The target is the lichenan-specific phosphotransferase enzyme IIB component from Bacillota.

Target sequence: MIKIMLACSAGMSTSLLVTKMQEAAKEKGVECEIWAISEVNLQSEIEKCDVLLLGPQVRYILSKAKDLAAPHGIPVEVINMMDYGRCNGKAVLERALELKK

Starting nanobody, numbered sequentially along its chain: QVQLQESGGGLVQAGGSLRLSCAASGNSRGFLLVGWYRQAPGKEREFVAAISYDGLTEYADSVKGRFTISRDNAKNTVYLQMNSLKPEDTAVYYCASQGFDYWGQGTQVTVSS

Predicted starting complex, target first:
Amino acid sequence: MIKIMLACSAGMSTSLLVTKMQEAAKEKGVECEIWAISEVNLQSEIEKCDVLLLGPQVRYILSKAKDLAAPHGIPVEVINMMDYGRCNGKAVLERALELKK
Amino acid sequence: QVQLQESGGGLVQAGGSLRLSCAASGNSRGFLLVGWYRQAPGKEREFVAAISYDGLTEYADSVKGRFTISRDNAKNTVYLQMNSLKPEDTAVYYCASQGFDYWGQGTQVTVSS
């Protein structure tokens, strides 16, 4: 079971994106746990995930997020702005799964 | 909270240009990522372009090369320069911020042939 964490500024569209990713995981038959946090909680939550995705609006923390994730071997990537804007859960999920390989 | 105000819409002939503005007030974190969307009658709202606080941009394929999104952080304003307009660009244009939770009221763009 792959644990995918999104770190974003909190909002309704982030929750929708998570729901769309969960729907895509079910459709693909992939067992995933997917959730979102506010970026201010990143340090306390980082160990809970296998893959960390950052919302485009918090891209400025990418270097810090990578530093926090590195001791745990957790890949970190910023979500594509078009996929985020369209709530394309399938594309975001597929990218997260590729990062874990 | 962020309040968004679009302006700059109107009627223009095909091949013409318009510049839309999205002015924001309130929490500065609400302006870190701003997007433009559009909705034509009988169609779903579609993504047009987005710009991050540091100037990274993305465009829908249908507008690449014709539209340019930009920002003036000192004025908390994002612009959409629309060139080479086509009748199919006719729509209500909305700006949105923060994971797109805050939306403006929309501005009408009508492109006549």

Every structure and binding effect here is inferred by computation rather than measured.

Problem: The first step makes two swaps in the binder's CDR2, S52→L and L56→D. S52 only grazes target M81, and L56 rests against target R59. How does the pair affect predicted binding strength?

Solution: Predicted strength increases, and this variant becomes the current lead. L52 packs against target P56 and M81, while D56 forms a salt bridge with R59. Added nonpolar contact and charge pairing may both help, but their shares cannot be separated.

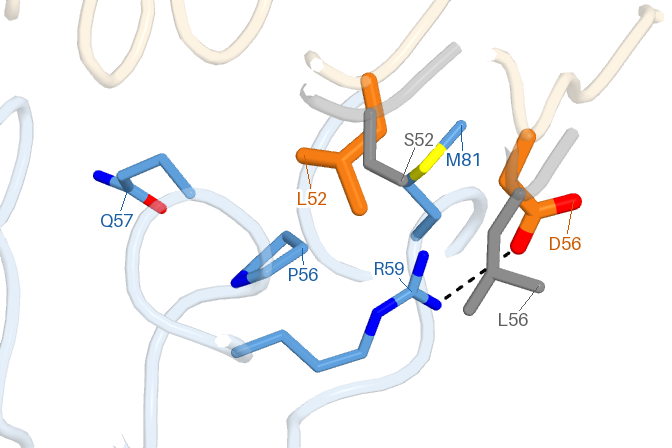
S52→L and L56→D near target P56, Q57, R59 and M81, with old side chains gray, new ones orange and target residues blue. These views use one predicted model apiece and draw its polar contacts as dashes; the description keeps to bonds found in a majority of the models.

Problem: Binder R29, in CDR1, makes a salt bridge with target E39. Is R29→E a predicted improvement or a regression over the current lead?

Solution: A large regression, and the complex cannot be modelled reliably. The likely cause is that a negative charge now faces another negative charge. R29 stays.

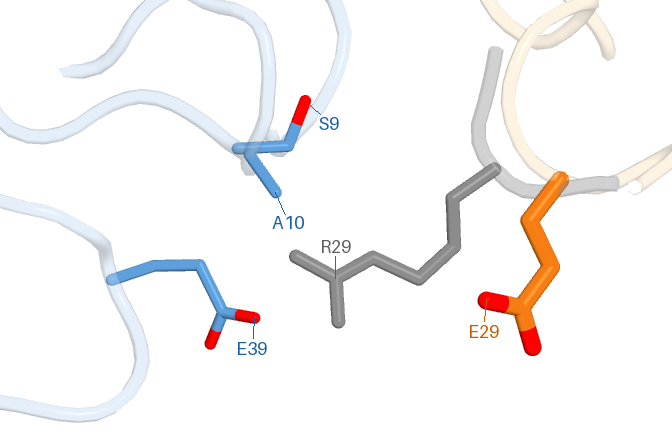
R29→E, laid onto the earlier pose, near target S9, A10 and E39.

Problem: Binder F100, in CDR3, lies against target Y84 and G85. Does the F100→S variant hold the target more tightly?

Solution: Seemingly not; its predicted grip loosens, and its placement is uncertain. A small, polar serine probably cannot replace the ring's broad nonpolar surface, so F100 remains.

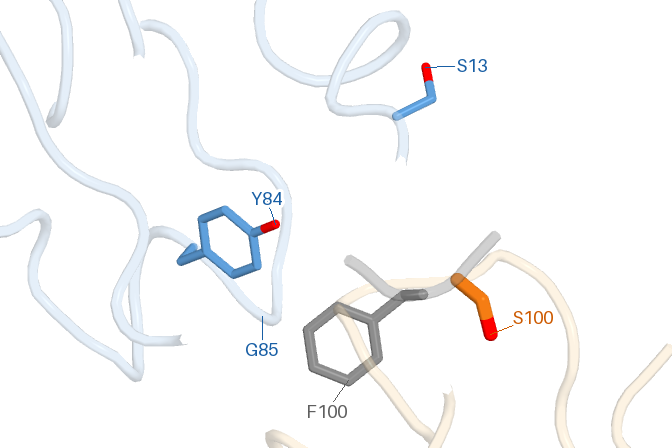
F100→S with target S13, Y84 and G85.

Problem: Binder D101, in CDR3, touches target M12 and S13 and hydrogen-bonds to their backbone. Does the nanobody bind better with D101→W?

Solution: Yes, predicted binding is better, and the swap joins the current lead. W101 keeps the bond to the S13 backbone. Binder Q98 gains a backbone hydrogen bond to target Q57, and binder F100 trades target G85 for G11 and M12. Binder R29 loses its bridge to target E39, and binder L33 loses touch with target M81. The benefit may come from CDR3 settling differently around the bulky ring.

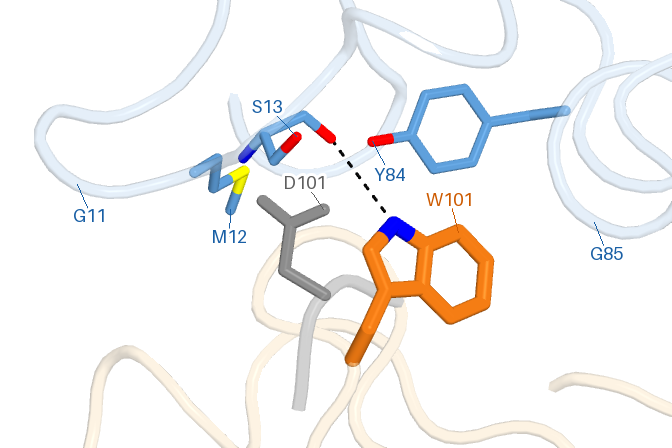
D101→W with target G11, M12, S13, Y84 and G85.

Problem: Binder Y53, in CDR2, leans on target Y60 and hydrogen-bonds to its backbone. You are deciding whether to order Y53→F. Should it bind better or worse than the current lead?

Solution: Much worse; predicted binding drops sharply, with no dependable pose. Phenylalanine lacks only the hydroxyl, which suggests that this group's hydrogen bond helps anchor the loop. Y53 is retained.

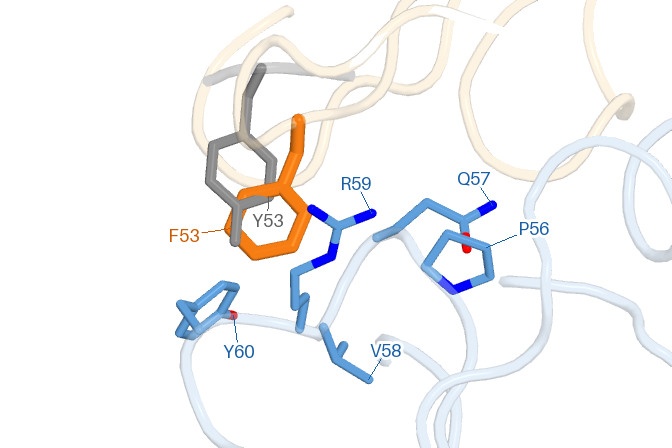
Y53→F, laid onto the earlier pose, beside target residues P56 through Y60.

Problem: Binder L32, in CDR1, packs against target Q57. Identify the impact of L32→V on predicted binding strength.

Solution: It decreases greatly, and the swap is dropped. No trustworthy pose emerges. Valine is shorter and branches nearer the backbone, which might unsettle CDR1 in this particular design, but the contacts do not establish a cause.

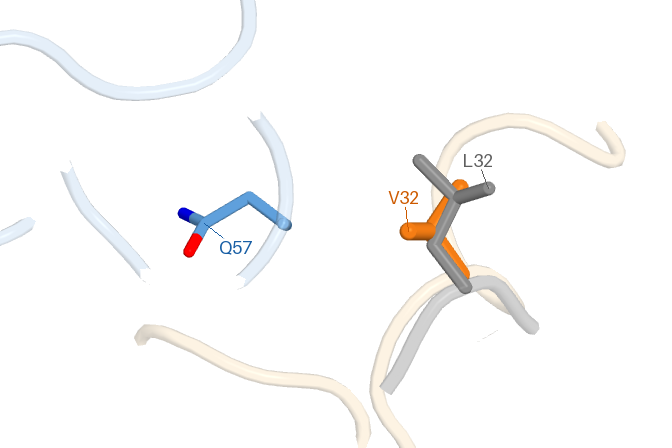
L32→V beside target Q57.

Problem: Binder L33, also in CDR1, contacts target P56, Q57 and Y84. In terms of binding, is L33→G an improvement or a regression?

Solution: A severe predicted regression that leaves the binding mode unresolved. Glycine removes the side chain and frees the backbone, probably leaving both a cavity and a looser loop. The current lead keeps L33.

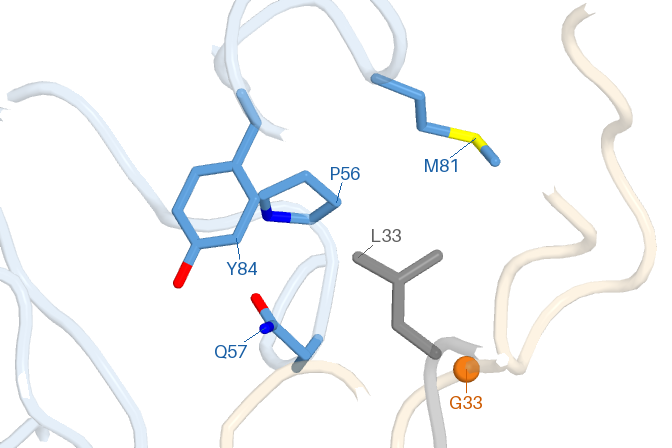
L33→G, laid onto the earlier pose, with target P56, Q57, M81 and Y84.

Problem: Binder E58, in CDR2, sits against target M81. Does the E58→R variant hold on more tightly?

Solution: Seemingly not; its computed grip is far looser, and it finds no convincing position. Arginine's extra length or opposite charge may be at fault, though contact with a methionine does not explain so large a loss. E58 stays.

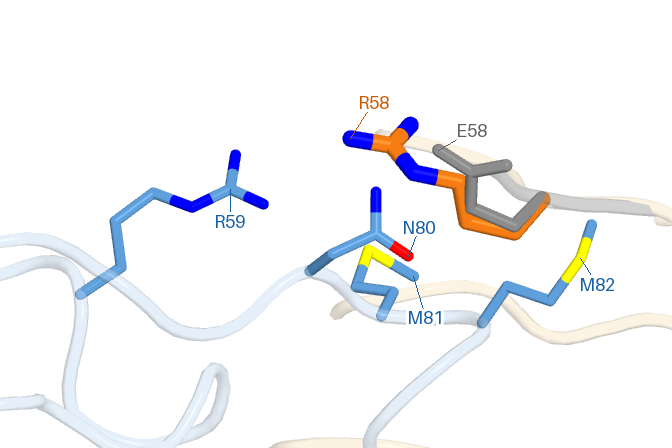
E58→R, laid onto the earlier pose, near target R59, N80, M81 and M82.

Problem: This step returns to binder L32 and its contact with target Q57. Does the nanobody bind better with L32→T?

Solution: No, it is predicted to bind far worse, with an uncertain pose, so L32 remains. Threonine is shaped like valine but is more polar. Since both fare badly in this background, their short, branched shape is a likelier cause than polarity.

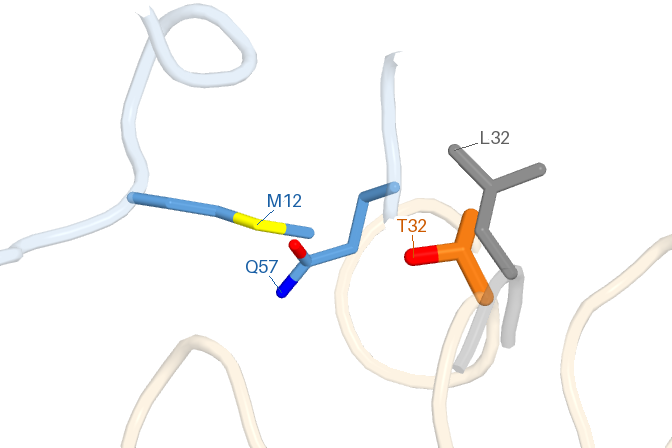
L32→T with target M12 and Q57.

Problem: Binder Q98, in CDR3, hydrogen-bonds through its backbone to target Q57. If you order Q98→I, should you expect better or worse binding than from the current lead?

Solution: Far better; predicted binding improves greatly, and the swap is carried forward. I98 keeps the backbone bond and adds packing against target Y84 and G85. Binder W101 now reaches G85 too, binder L33 exchanges target Y84 for M81, and binder L52 leaves target P56. Isoleucine probably supplies a nonpolar surface that suits the tyrosine ring and neighboring glycine, at no cost to a bond that needs no side chain.

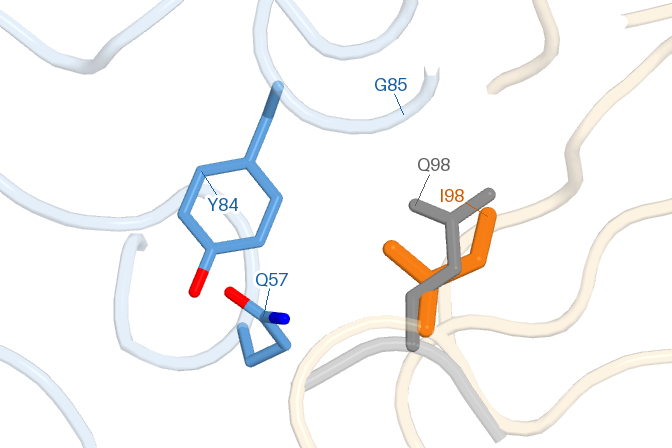
Q98→I with target Q57, Y84 and G85.

Problem: Binder Y53 now touches target Q57 and Y60 and still bonds to the Y60 backbone. What does Y53→K do to predicted binding strength?

Solution: It decreases, so tyrosine stays. K53 makes no lasting contact with the target, and binder I98 slips off target G85. Taken with the phenylalanine result, this suggests that the site favors a hydroxyl held in place by a rigid ring.

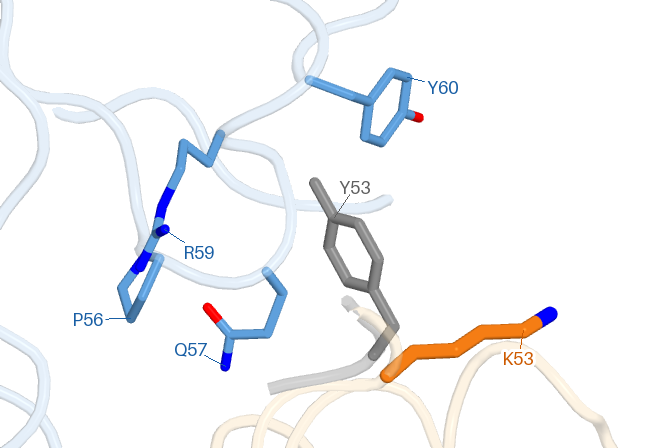
Y53→K with target P56, Q57, R59 and Y60.

Problem: Binder W101 bonds to the backbone of target S13 and lies against target G85. Is W101→H an improvement or a regression over the current lead?

Solution: A large predicted regression. H101 touches S13 but has neither the hydrogen bond nor the G85 contact. The smaller ring seems unable to span both parts of the site, and W101 is kept.

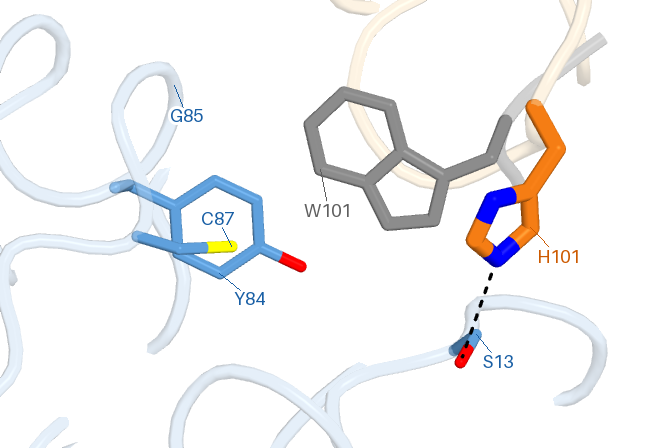
W101→H with target S13, Y84, G85 and C87.

Problem: Binder D56 forms a salt bridge with target R59 and rests on target M81. Does the D56→E variant grip more tightly?

Solution: Seemingly not; its predicted grip stays similar. E56 preserves both contacts, so the site appears to accept an acid one carbon longer without gaining from it. The current lead keeps D56.

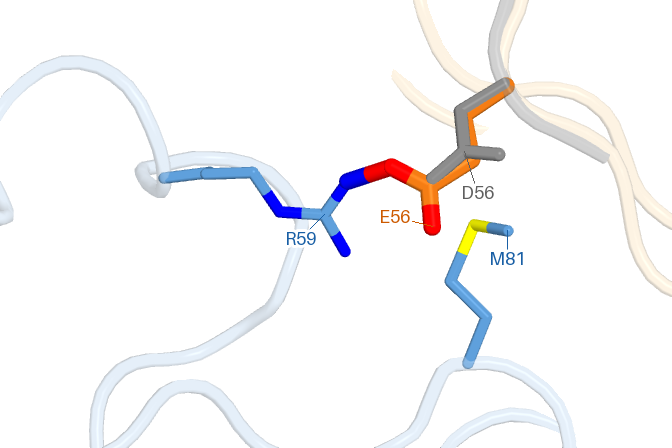
D56→E with target R59 and M81.

Problem: Binder I98 packs against target Y84 and G85, with its backbone bonded to target Q57. Is binding better with I98→T?

Solution: No, it is predicted to be far worse, and I98 stays. T98 merely brushes target A10. Binder L33 regains target Y84, but binder D56 loses target M81, and binder W101 loses its bond to target S13. Threonine branches as isoleucine does, so size and nonpolar character are probably what count, consistent with polar glutamine also trailing isoleucine.

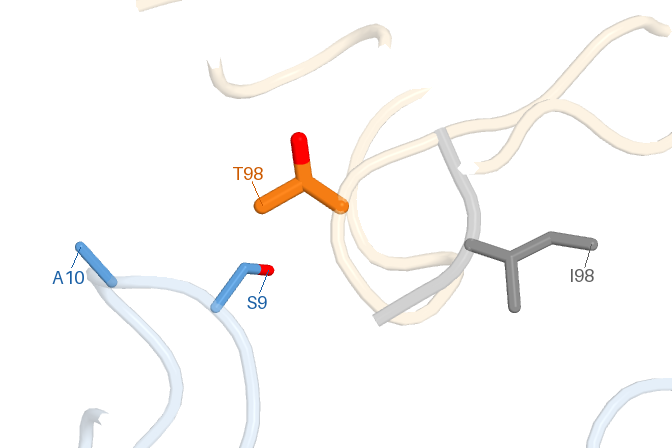
I98→T, with the old binder laid onto the new pose, near target S9 and A10.

Problem: You are weighing an order for D56→Y, which replaces the binder's acid that pairs with target R59 and touches M81. Should it bind better or worse than the current lead?

Solution: Worse; predicted binding drops, and the swap is set aside. Y56 touches both target residues but cannot form a salt bridge, and binder I98 loses target G85. The lost charge, the added bulk or both may be responsible.

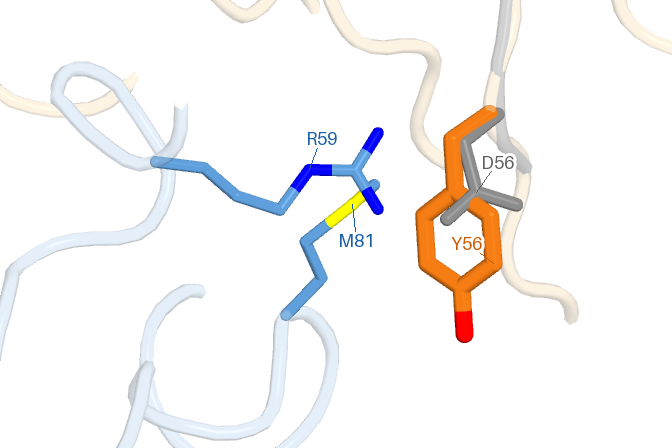
D56→Y with target R59 and M81.

Problem: Binder L32 contacts target Q57, while binder D56 engages target R59 and M81. Identify the combined impact of L32→V and D56→N on predicted binding strength.

Solution: It is essentially unaffected, and neither swap is adopted. V32 still packs against Q57, N56 only skims R59 and M81, and binder W101 loses its bond to target S13. The contacts do not explain why valine is tolerated now; I98, gained since the earlier attempt, or N56 might compensate. The result also suggests that the salt bridge is dispensable here, so bulk may contribute to tyrosine's penalty at position 56.

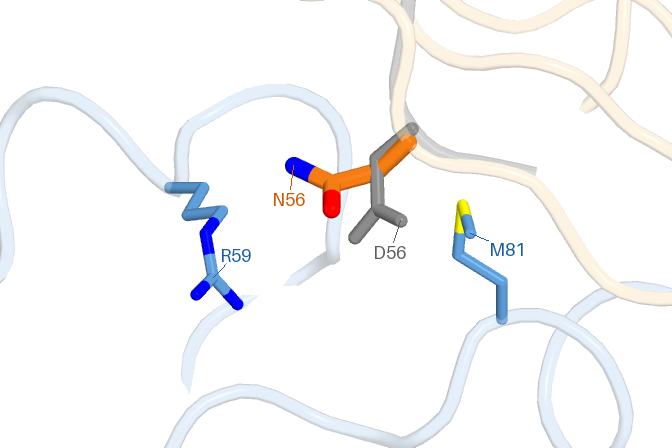
D56→N with target R59 and M81.

The best design overall carries S52→L, L56→D, Q98→I and D101→W. It is predicted to bind far better than the starting nanobody, with a confidently modelled interface.

Final sequence: QVQLQESGGGLVQAGGSLRLSCAASGNSRGFLLVGWYRQAPGKEREFVAAILYDGDTEYADSVKGRFTISRDNAKNTVYLQMNSLKPEDTAVYYCASIGFWYWGQGTQVTVSS

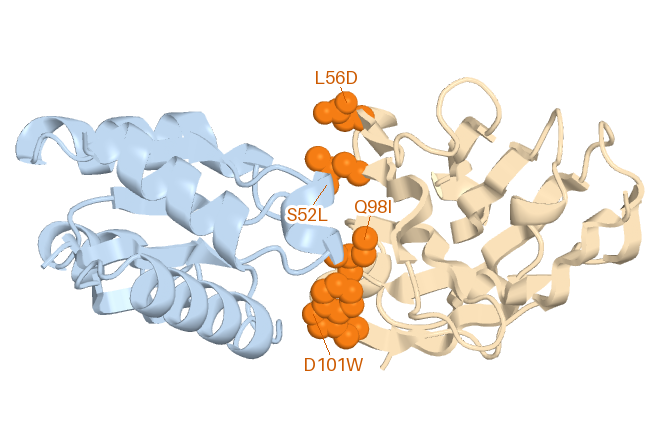
The whole final complex, with the target pale blue, the binder pale orange and side chains that differ from the start as orange spheres.

For this target, the predictions favor nonpolar packing secured by hydrogen bonds involving the backbone. In the binder's CDR3, that means isoleucine at 98 against target Y84 and G85, phenylalanine at 100 against target G11 and M12, and tryptophan at 101 between target S13 and G85. In CDR1, they favor leucine at 33 over target P56, Q57 and M81, and leucine is the safest choice at 32. Binder framework residues Y37 and F47 also meet the target around G85, though no swap tests them.

In CDR2, the predictions favor tyrosine at 53, with its hydroxyl, beside target Y60, and glutamate over arginine at 58. Either acid suits position 56 opposite target R59, although asparagine passes in one combination. Binder L52 also ends up against R59, but its own contribution is never isolated.

The predictions argue against small or polar replacements at binder positions 33, 98 and 100, histidine at 101, tyrosine at 56, and charge reversal at 29 or 58. As valine at 32 shows, a swap's predicted cost can depend on the rest of the design.